Minibinder variants against the NUDIX hydrolase YjhB

A tryptophan on a strand, flanked by leucine, tyrosine and arginine side chains, marks the site on ADP-ribose pyrophosphatase YjhB, a NUDIX enzyme from Streptosporangiaceae. Every structure and binding effect here is computed, and nothing is measured.

Target: MTITRESARVLLIGADDRILLYRGLLLQVENPPYAWFTPGGGVDPGESLSQAAARELREELGHIVAPEELGTVVATSEGTWSLAGRRYASRDSYFLLRVDGLEVDTSGMDEDERAVTDRFEWWPADGLPGGDEPVVPRALGPLMERLIAGDLPATPVILPWHLLNDRGA

Starting binder, 76 residues: MLNLKDFDAKELLEMLKRIVTYAEEQPLSEEDMETLERHFETIYEKAEEHPDEMSEEEKEKLRNLRKRARKVFKGE

Here is the predicted structure of the unmutated complex.
Amino acid sequence: MTITRESARVLLIGADDRILLYRGLLLQVENPPYAWFTPGGGVDPGESLSQAAARELREELGHIVAPEELGTVVATSEGTWSLAGRRYASRDSYFLLRVDGLEVDTSGMDEDERAVTDRFEWWPADGLPGGDEPVVPRALGPLMERLIAGDLPATPVILPWHLLNDRGA
Amino acid sequence: MLNLKDFDAKELLEMLKRIVTYAEEQPLSEEDMETLERHFETIYEKAEEHPDEMSEEEKEKLRNLRKRARKVFKGE
Repeated sequence: MTITRESARVLLIGADDRILLYRGLLLQVENPPYAWFTPGGGVDPGESLSQAAARELREELGHIVAPEELGTVVATSEGTWSLAGRRYASRDSYFLLRVDGLEVDTSGMDEDERAVTDRFEWWPADGLPGGDEPVVPRALGPLMERLIAGDLPATPVILPWHLLNDRGA
Repeated sequence: MLNLKDFDAKELLEMLKRIVTYAEEQPLSEEDMETLERHFETIYEKAEEHPDEMSEEEKEKLRNLRKRARKVFKGE
């Protein structure tokens, strides 16, 4: 049985053209490195993608936006993963949000989110994390530079899934 | 981000195994080991409080993971 999981995420870019990412364990793999993720999370029943993204910004960062301020989805990434014999099919949808300044306030995160989150940091496009601590989504740098230049995609950019599936091939 | 409330006890047990195994196999800084220990302890508490889904064999695995965690994080 495969469980479908939709997540709404935000490419949150500040006035100095840095993106906000959080460091967490990539628990979707057997040997989970720390990795860097965009703010966001699972879509609750009855929510649109933009409603979920707005809720996650409030909860994770203390940042209040109306869902319509997020515009359209600018990128997606899809793939599968497994945990304890249960299979998941995930789709991550990314919005773009530019802010003049934002102080991260994690007081709205619940214990179950805090349990897998280390910290938030701002990163420049030409110096994103790498090596042993990958960035999720893959190919974020080129997309970020395009968006900073004001080049909004006419349709969502499809990004490579961050997990390799070398089973069954 | 993943939220622990979305997962059953078997999944939490697997997360704990992945964390301990990662800590045993990787040369992590003292700061990263402390952070990873915090993640383990929180997930362990959620798994331990999760009623009715673990067999006696799974409970034994949970206890053994606790022992492995004490060894890798505390040097016991």

Replacements always name binder residues, and their contact partners belong to the target. Each variant is built on, and compared with, the best design so far.

Variant 1. L2S+Q26N. L2, in the N-terminal loop, rests on W81, while Q26 has no steady partner. Honestly, the prediction looks like a step backward. S2 only grazes the target, as does N26, and binder L4 loses A115. Leaving the tryptophan less covered may be the cost.

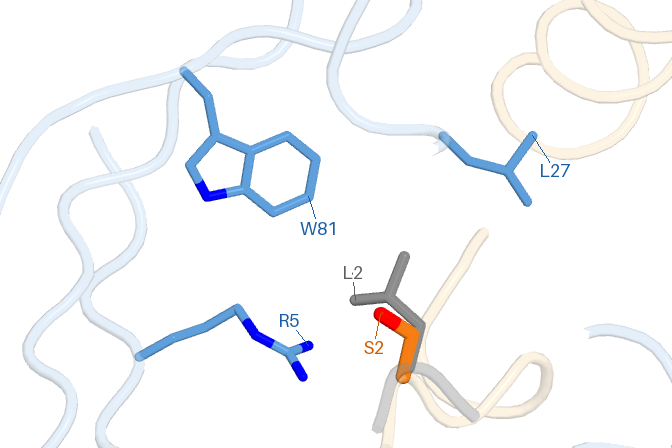
L2S near target R5, L27 and W81, with the old side chain gray, the new one orange and target residues blue. These views use one predicted model apiece and draw its polar contacts as dashes; the text follows the consensus of the predictions, so the two can differ.

Variant 2. D8E+K17R. Loop residue D8 forms a salt bridge with R86, and K17 in helix 1 is free. The model returns essentially unaltered binding. E8 keeps the bridge and R17 adds one to E30. Both replacements conserve charge, which may explain the indifference.

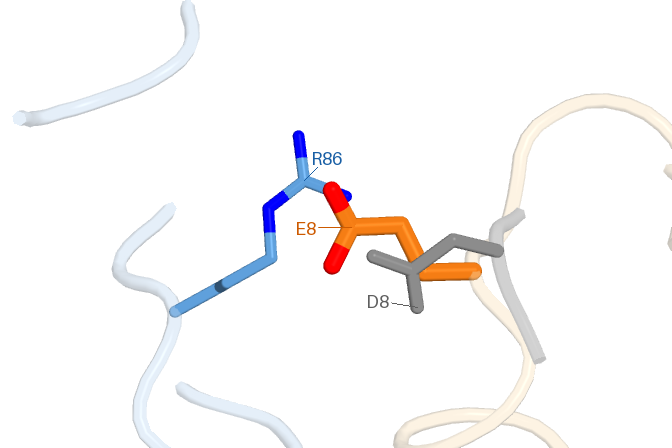
D8E beside target R86.

Variant 3. E14T+Y22M+D32Y+L36K. In helix 1, E14 touches L83 and A84 near the like-charged E30, and binder Y22 lies on P32 and P33. In helix 2, D32 pairs with R23 and L36 touches L25. Our model estimates diminished binding. The contacts with A84, P33 and R23 disappear, although K36 hydrogen-bonds to the P32 backbone. Losing both a ring against proline and a salt bridge plausibly outweighs that gain.

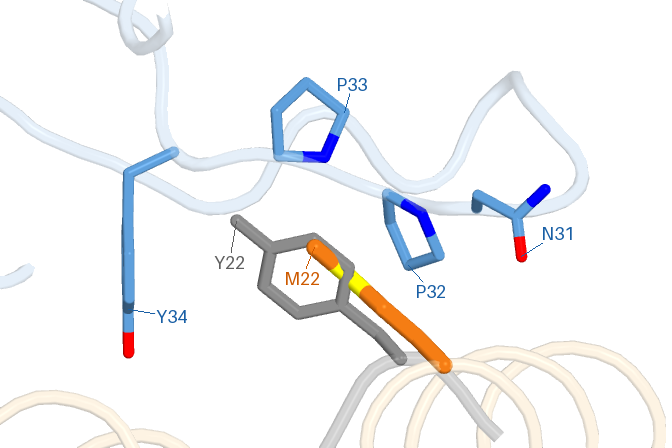
Y22M beside target N31, P32, P33 and Y34.

Variant 4. D6L+R38Y. Loop residue D6 bridges to R5, and R38 in helix 2 skims R114, T117 and D118. The modeled complex suggests little change in binding. L6 lies against R5, and Y38 hardly reaches R114. Nonpolar contact with the arginine may substitute for the charge pair.

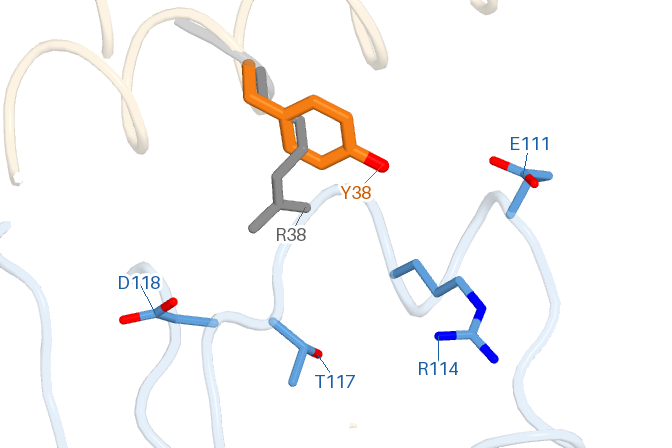
R38Y near target E111, R114, T117 and D118.

Variant 5. M1W+N3R+F7Y+K46G. M1 nestles among target Y22, E60, M109 and E113, bonding to the G40 backbone. N3 brushes an acidic stretch, F7 contacts W81, L83 and Y88, and K46 pairs with D112. This combination is predicted to bind far more loosely. W1 keeps only target Y22 of its old partners and adds F37, while R3 finds D44 but approaches the positive R55. Y7 loses Y88 and G46 touches nothing, so the damage may be spread widely.

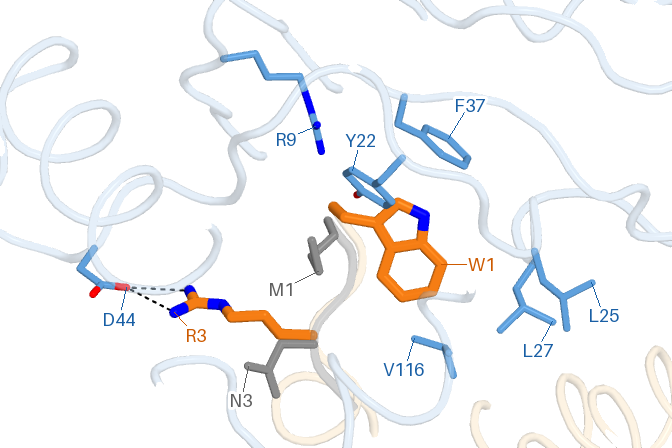
M1W+N3R near target Y22, F37 and D44.

Variant 6. D8E+M15A. D8 pairs with R86, and M15 in helix 1 spans L27 and L83. Frankly, the prediction looks like a long step backward. E8 retains the bridge, but A15 scarcely reaches L27, and binder M1 loses several contacts. Since variant 2 tolerates D8E, a gap between the two leucines is the likelier explanation.

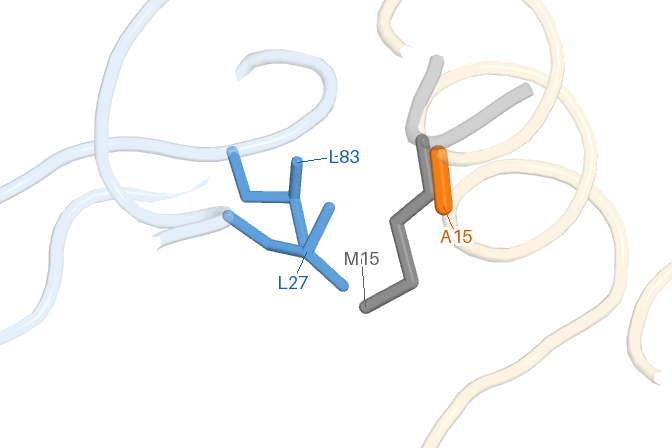
M15A between target L27 and L83.

Variant 7. L2S+H50M. L2 leans on W81, and loop residue H50 has no steady partner. The model reports impaired binding. M50 stays clear of the target, S2 makes only glancing contacts, and binder L4 again loses A115. The resemblance to variant 1 suggests that the leucine's packing is missed when nothing replaces it.

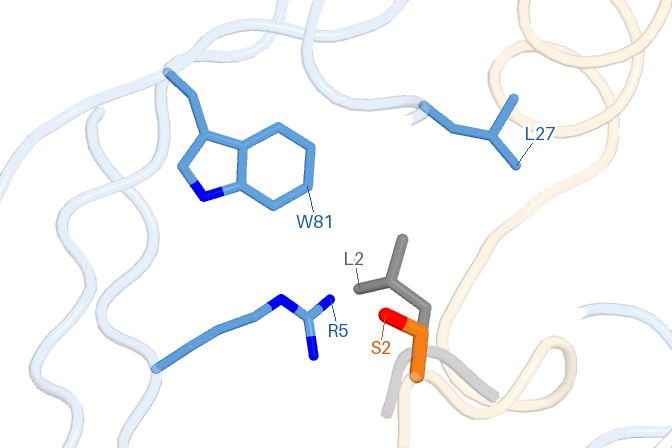
L2S near target R5, L27 and W81.

Variant 8. M1S+R18I. M1 sits among target Y22, E60, M109 and E113. R18, in helix 1, bridges to E30 and bonds to the L27 and V29 backbones. Our model estimates boosted binding, and both replacements carry forward. S1 hydrogen-bonds to target Y22 and I18 packs against L27. Binder L2 shifts onto L27 and V116, while L4 gains a backbone bond with D112. A resettled loop and more nonpolar cover for L27 could both contribute.

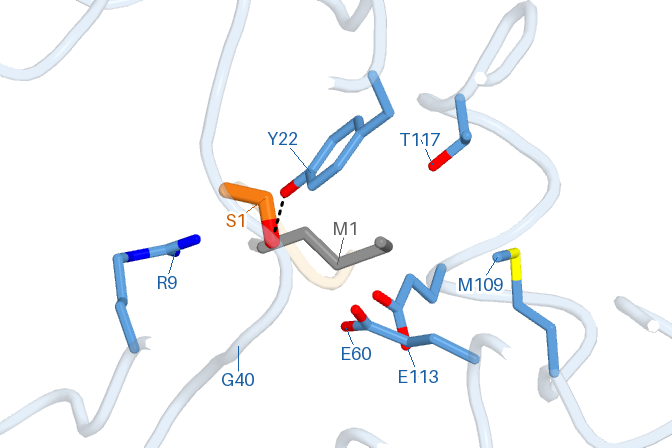
M1S among target Y22, G40, E60, M109 and E113.

Variant 9. L2S+N3F+D8E+Y22H. L2 touches L27 and V116, N3 bonds to D110, D8 pairs with R86, and binder Y22 covers N31 through P33. The modeled complex suggests much looser binding. E8 keeps its bridge, but S2, F3 and H22 barely engage. Several anchors seem to go at once, without the phenylalanine finding a compensating seat.

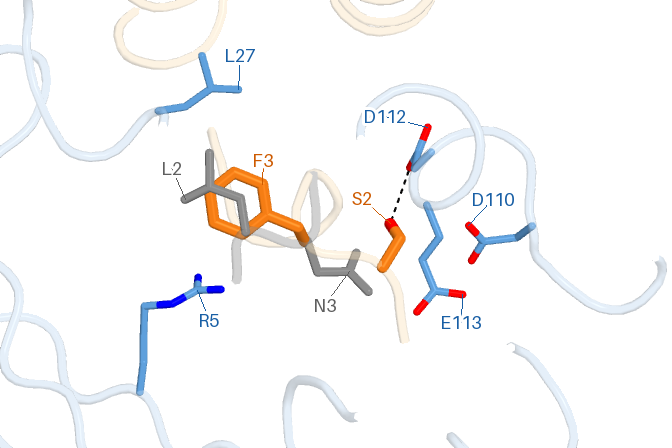
L2S+N3F near target R5, L27, D110, D112 and E113, with the old binder overlaid on the new pose.

Variant 10. L2A+L4P. L2 contacts L27 and V116, while L4 touches A115 and V116 and makes a backbone bond with D112. The resulting binder is predicted to be far weaker. A2 hardly reaches its partners, and P4 loses A115 and the bond. Proline lacks a backbone NH and restricts the loop, which may compound the lost packing.

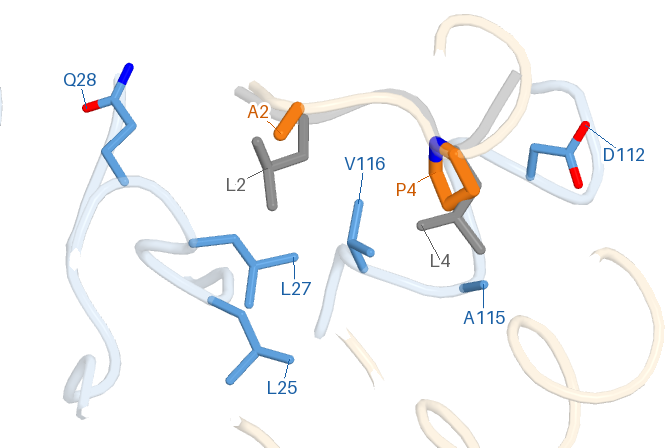
L2A+L4P near target L27, D112, A115 and V116.

Variant 11. D6N+I18A. D6 bridges to R5, and I18 rests on L27. In the model, this looks like a major setback. N6 only brushes R5, and A18 touches P32 instead of L27. Neither new side chain appears to offer a charge pair or much nonpolar surface in return.

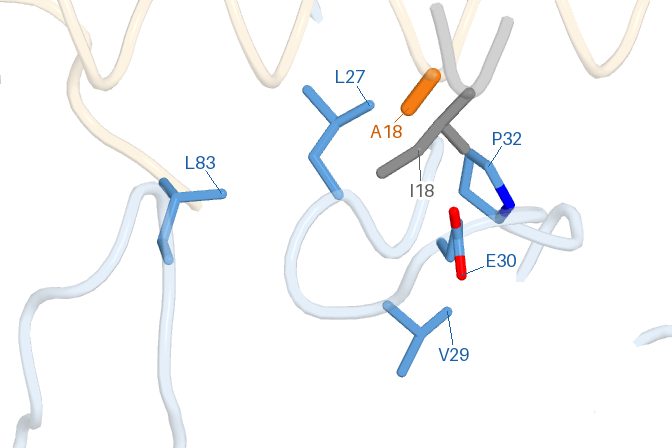
I18A near target L27, E30 and P32.

Variant 12. K17R+T42R. K17 is unengaged, and T42 in helix 2 touches A115. The model returns improved binding, so this becomes the best design so far. R17 bridges to E30, R42 packs along R114 and A115 and bonds to the R114 backbone, and binder R38 gains a bridge to D118. The R17 bridge also appears in the neutral variant 2, hinting that the longer reach at 42 matters, though neither replacement is isolated.

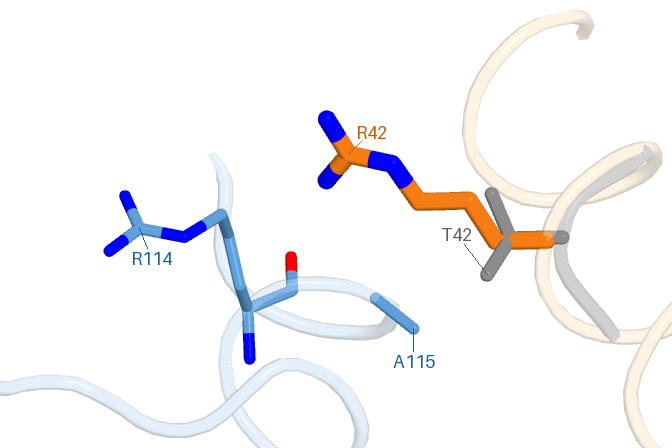
T42R beside target R114 and A115.

Variant 13. L36W+R42Q. In helix 2, L36 touches Y34, while R42 engages R114 and A115. Our model estimates weaker binding. W36 adds P33, but Q42 retains only A115, and binder R38 loses D118. The extra aromatic surface apparently fails to repay the lost polar contacts.

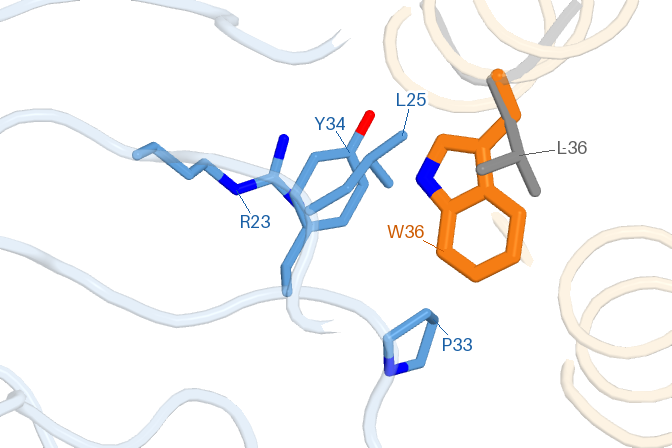
L36W near target L25, P33 and Y34.

Variant 14. L2S+N3I+D6L+Q26N. L2 touches L27, N3 bonds to D110, D6 bridges to R5, and Q26 grazes N31. The modeled complex suggests tighter binding, and all four carry forward. The loop rearranges: I3 packs on R5, L27 and W81, S2 lies against D112 and E113, and the L6 backbone bonds to R86. S1 leaves target Y22 for hydrogen bonds with G42, D44 and E56, while N26 stays marginal. I3 may take over the leucine's nonpolar role, which would explain why L2S is acceptable here.

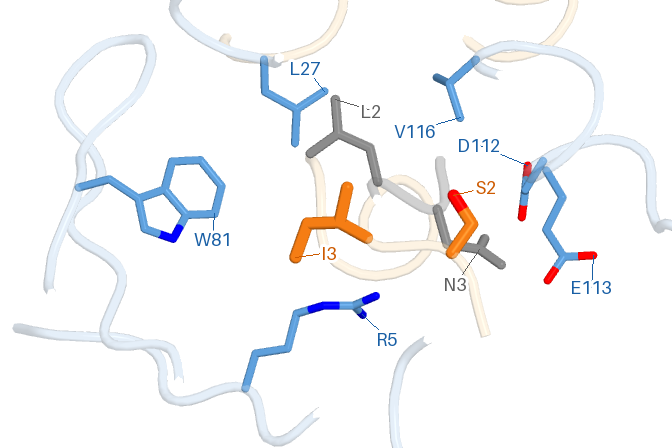
L2S+N3I near target R5, L27, W81, D112 and E113, with the old binder overlaid on the new pose.

Variant 15. D8S+E11D+E14Q+L36Q. D8 and helix 1 residue E11 both bridge to R86, and E11 also bonds to Y88. E14 touches L83 and L36 touches Y34. This set is predicted to bind much more loosely. S8 offers R86 a hydrogen bond instead of a charge, and D11 keeps its polar bonds but stops packing on R86 and Y88. Q14 and Q36 keep their partners. A weaker hold around R86 is plausible, though these modest changes hardly explain so large a drop.

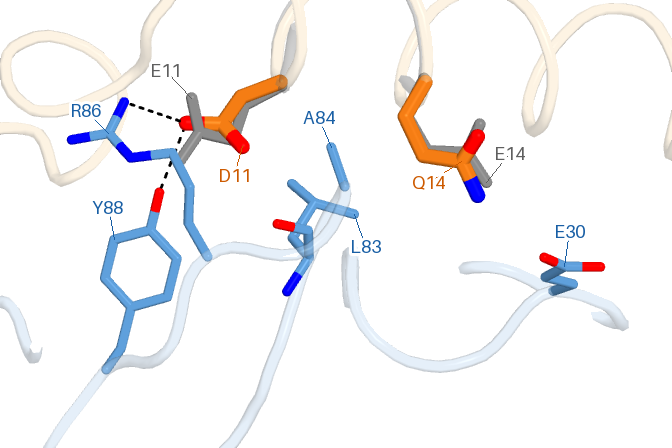
E11D+E14Q near target L83, R86 and Y88.

Variant 16. L4M+K5R+L6I+R38Q. L4 packs on D112 and V116, K5 bridges to D110 and D112, the L6 backbone bonds to R86, and R38 pairs with D118. Honestly, the prediction looks far worse. The model cannot place this binder reliably, so no contacts are available to explain the result.

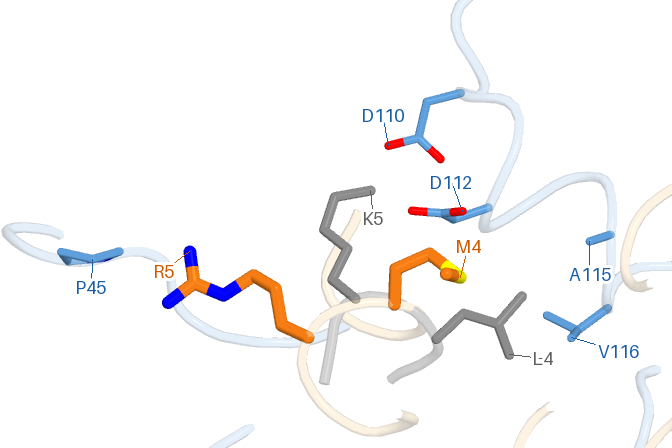
L4M+K5R near target D110, D112 and V116, with the variant overlaid on the earlier design's pose.

The best design overall is variant 14, carrying M1S+L2S+N3I+D6L+K17R+R18I+Q26N+T42R. Its modeled interface is confident, and it is predicted to bind far better than the start.

Final binder: SSILKLFDAKELLEMLRIIVTYAEENPLSEEDMETLERHFERIYEKAEEHPDEMSEEEKEKLRNLRKRARKVFKGE

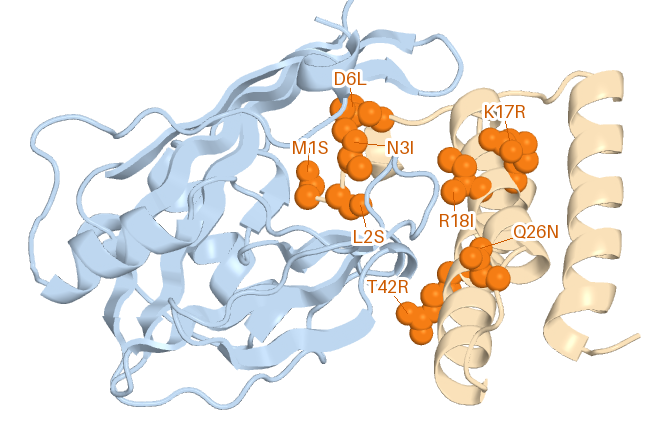
The final complex, with the target pale blue, the binder pale orange and side chains that differ from the start as orange spheres.

The predictions favor nonpolar cover for target L27, W81, L83 and Y88, supplied by binder I3, F7 and M15. They favor a small polar residue at binder position 1, leucine at 4, and tyrosine at 22 against the target's prolines. Target R86 is best served by binder D8 and E11, and target D110, D112 and D118 by binder K5, K46 and R38. Binder H39 and R42 reach the backbone of target A115 and R114, respectively.

Because replacements come in groups, the cautions are inferences. The predictions argue against alanine at binder positions 15 or 18, proline at 4, tryptophan at 1, less negative charge near target R86, and removing binder L2 without another nonpolar anchor nearby.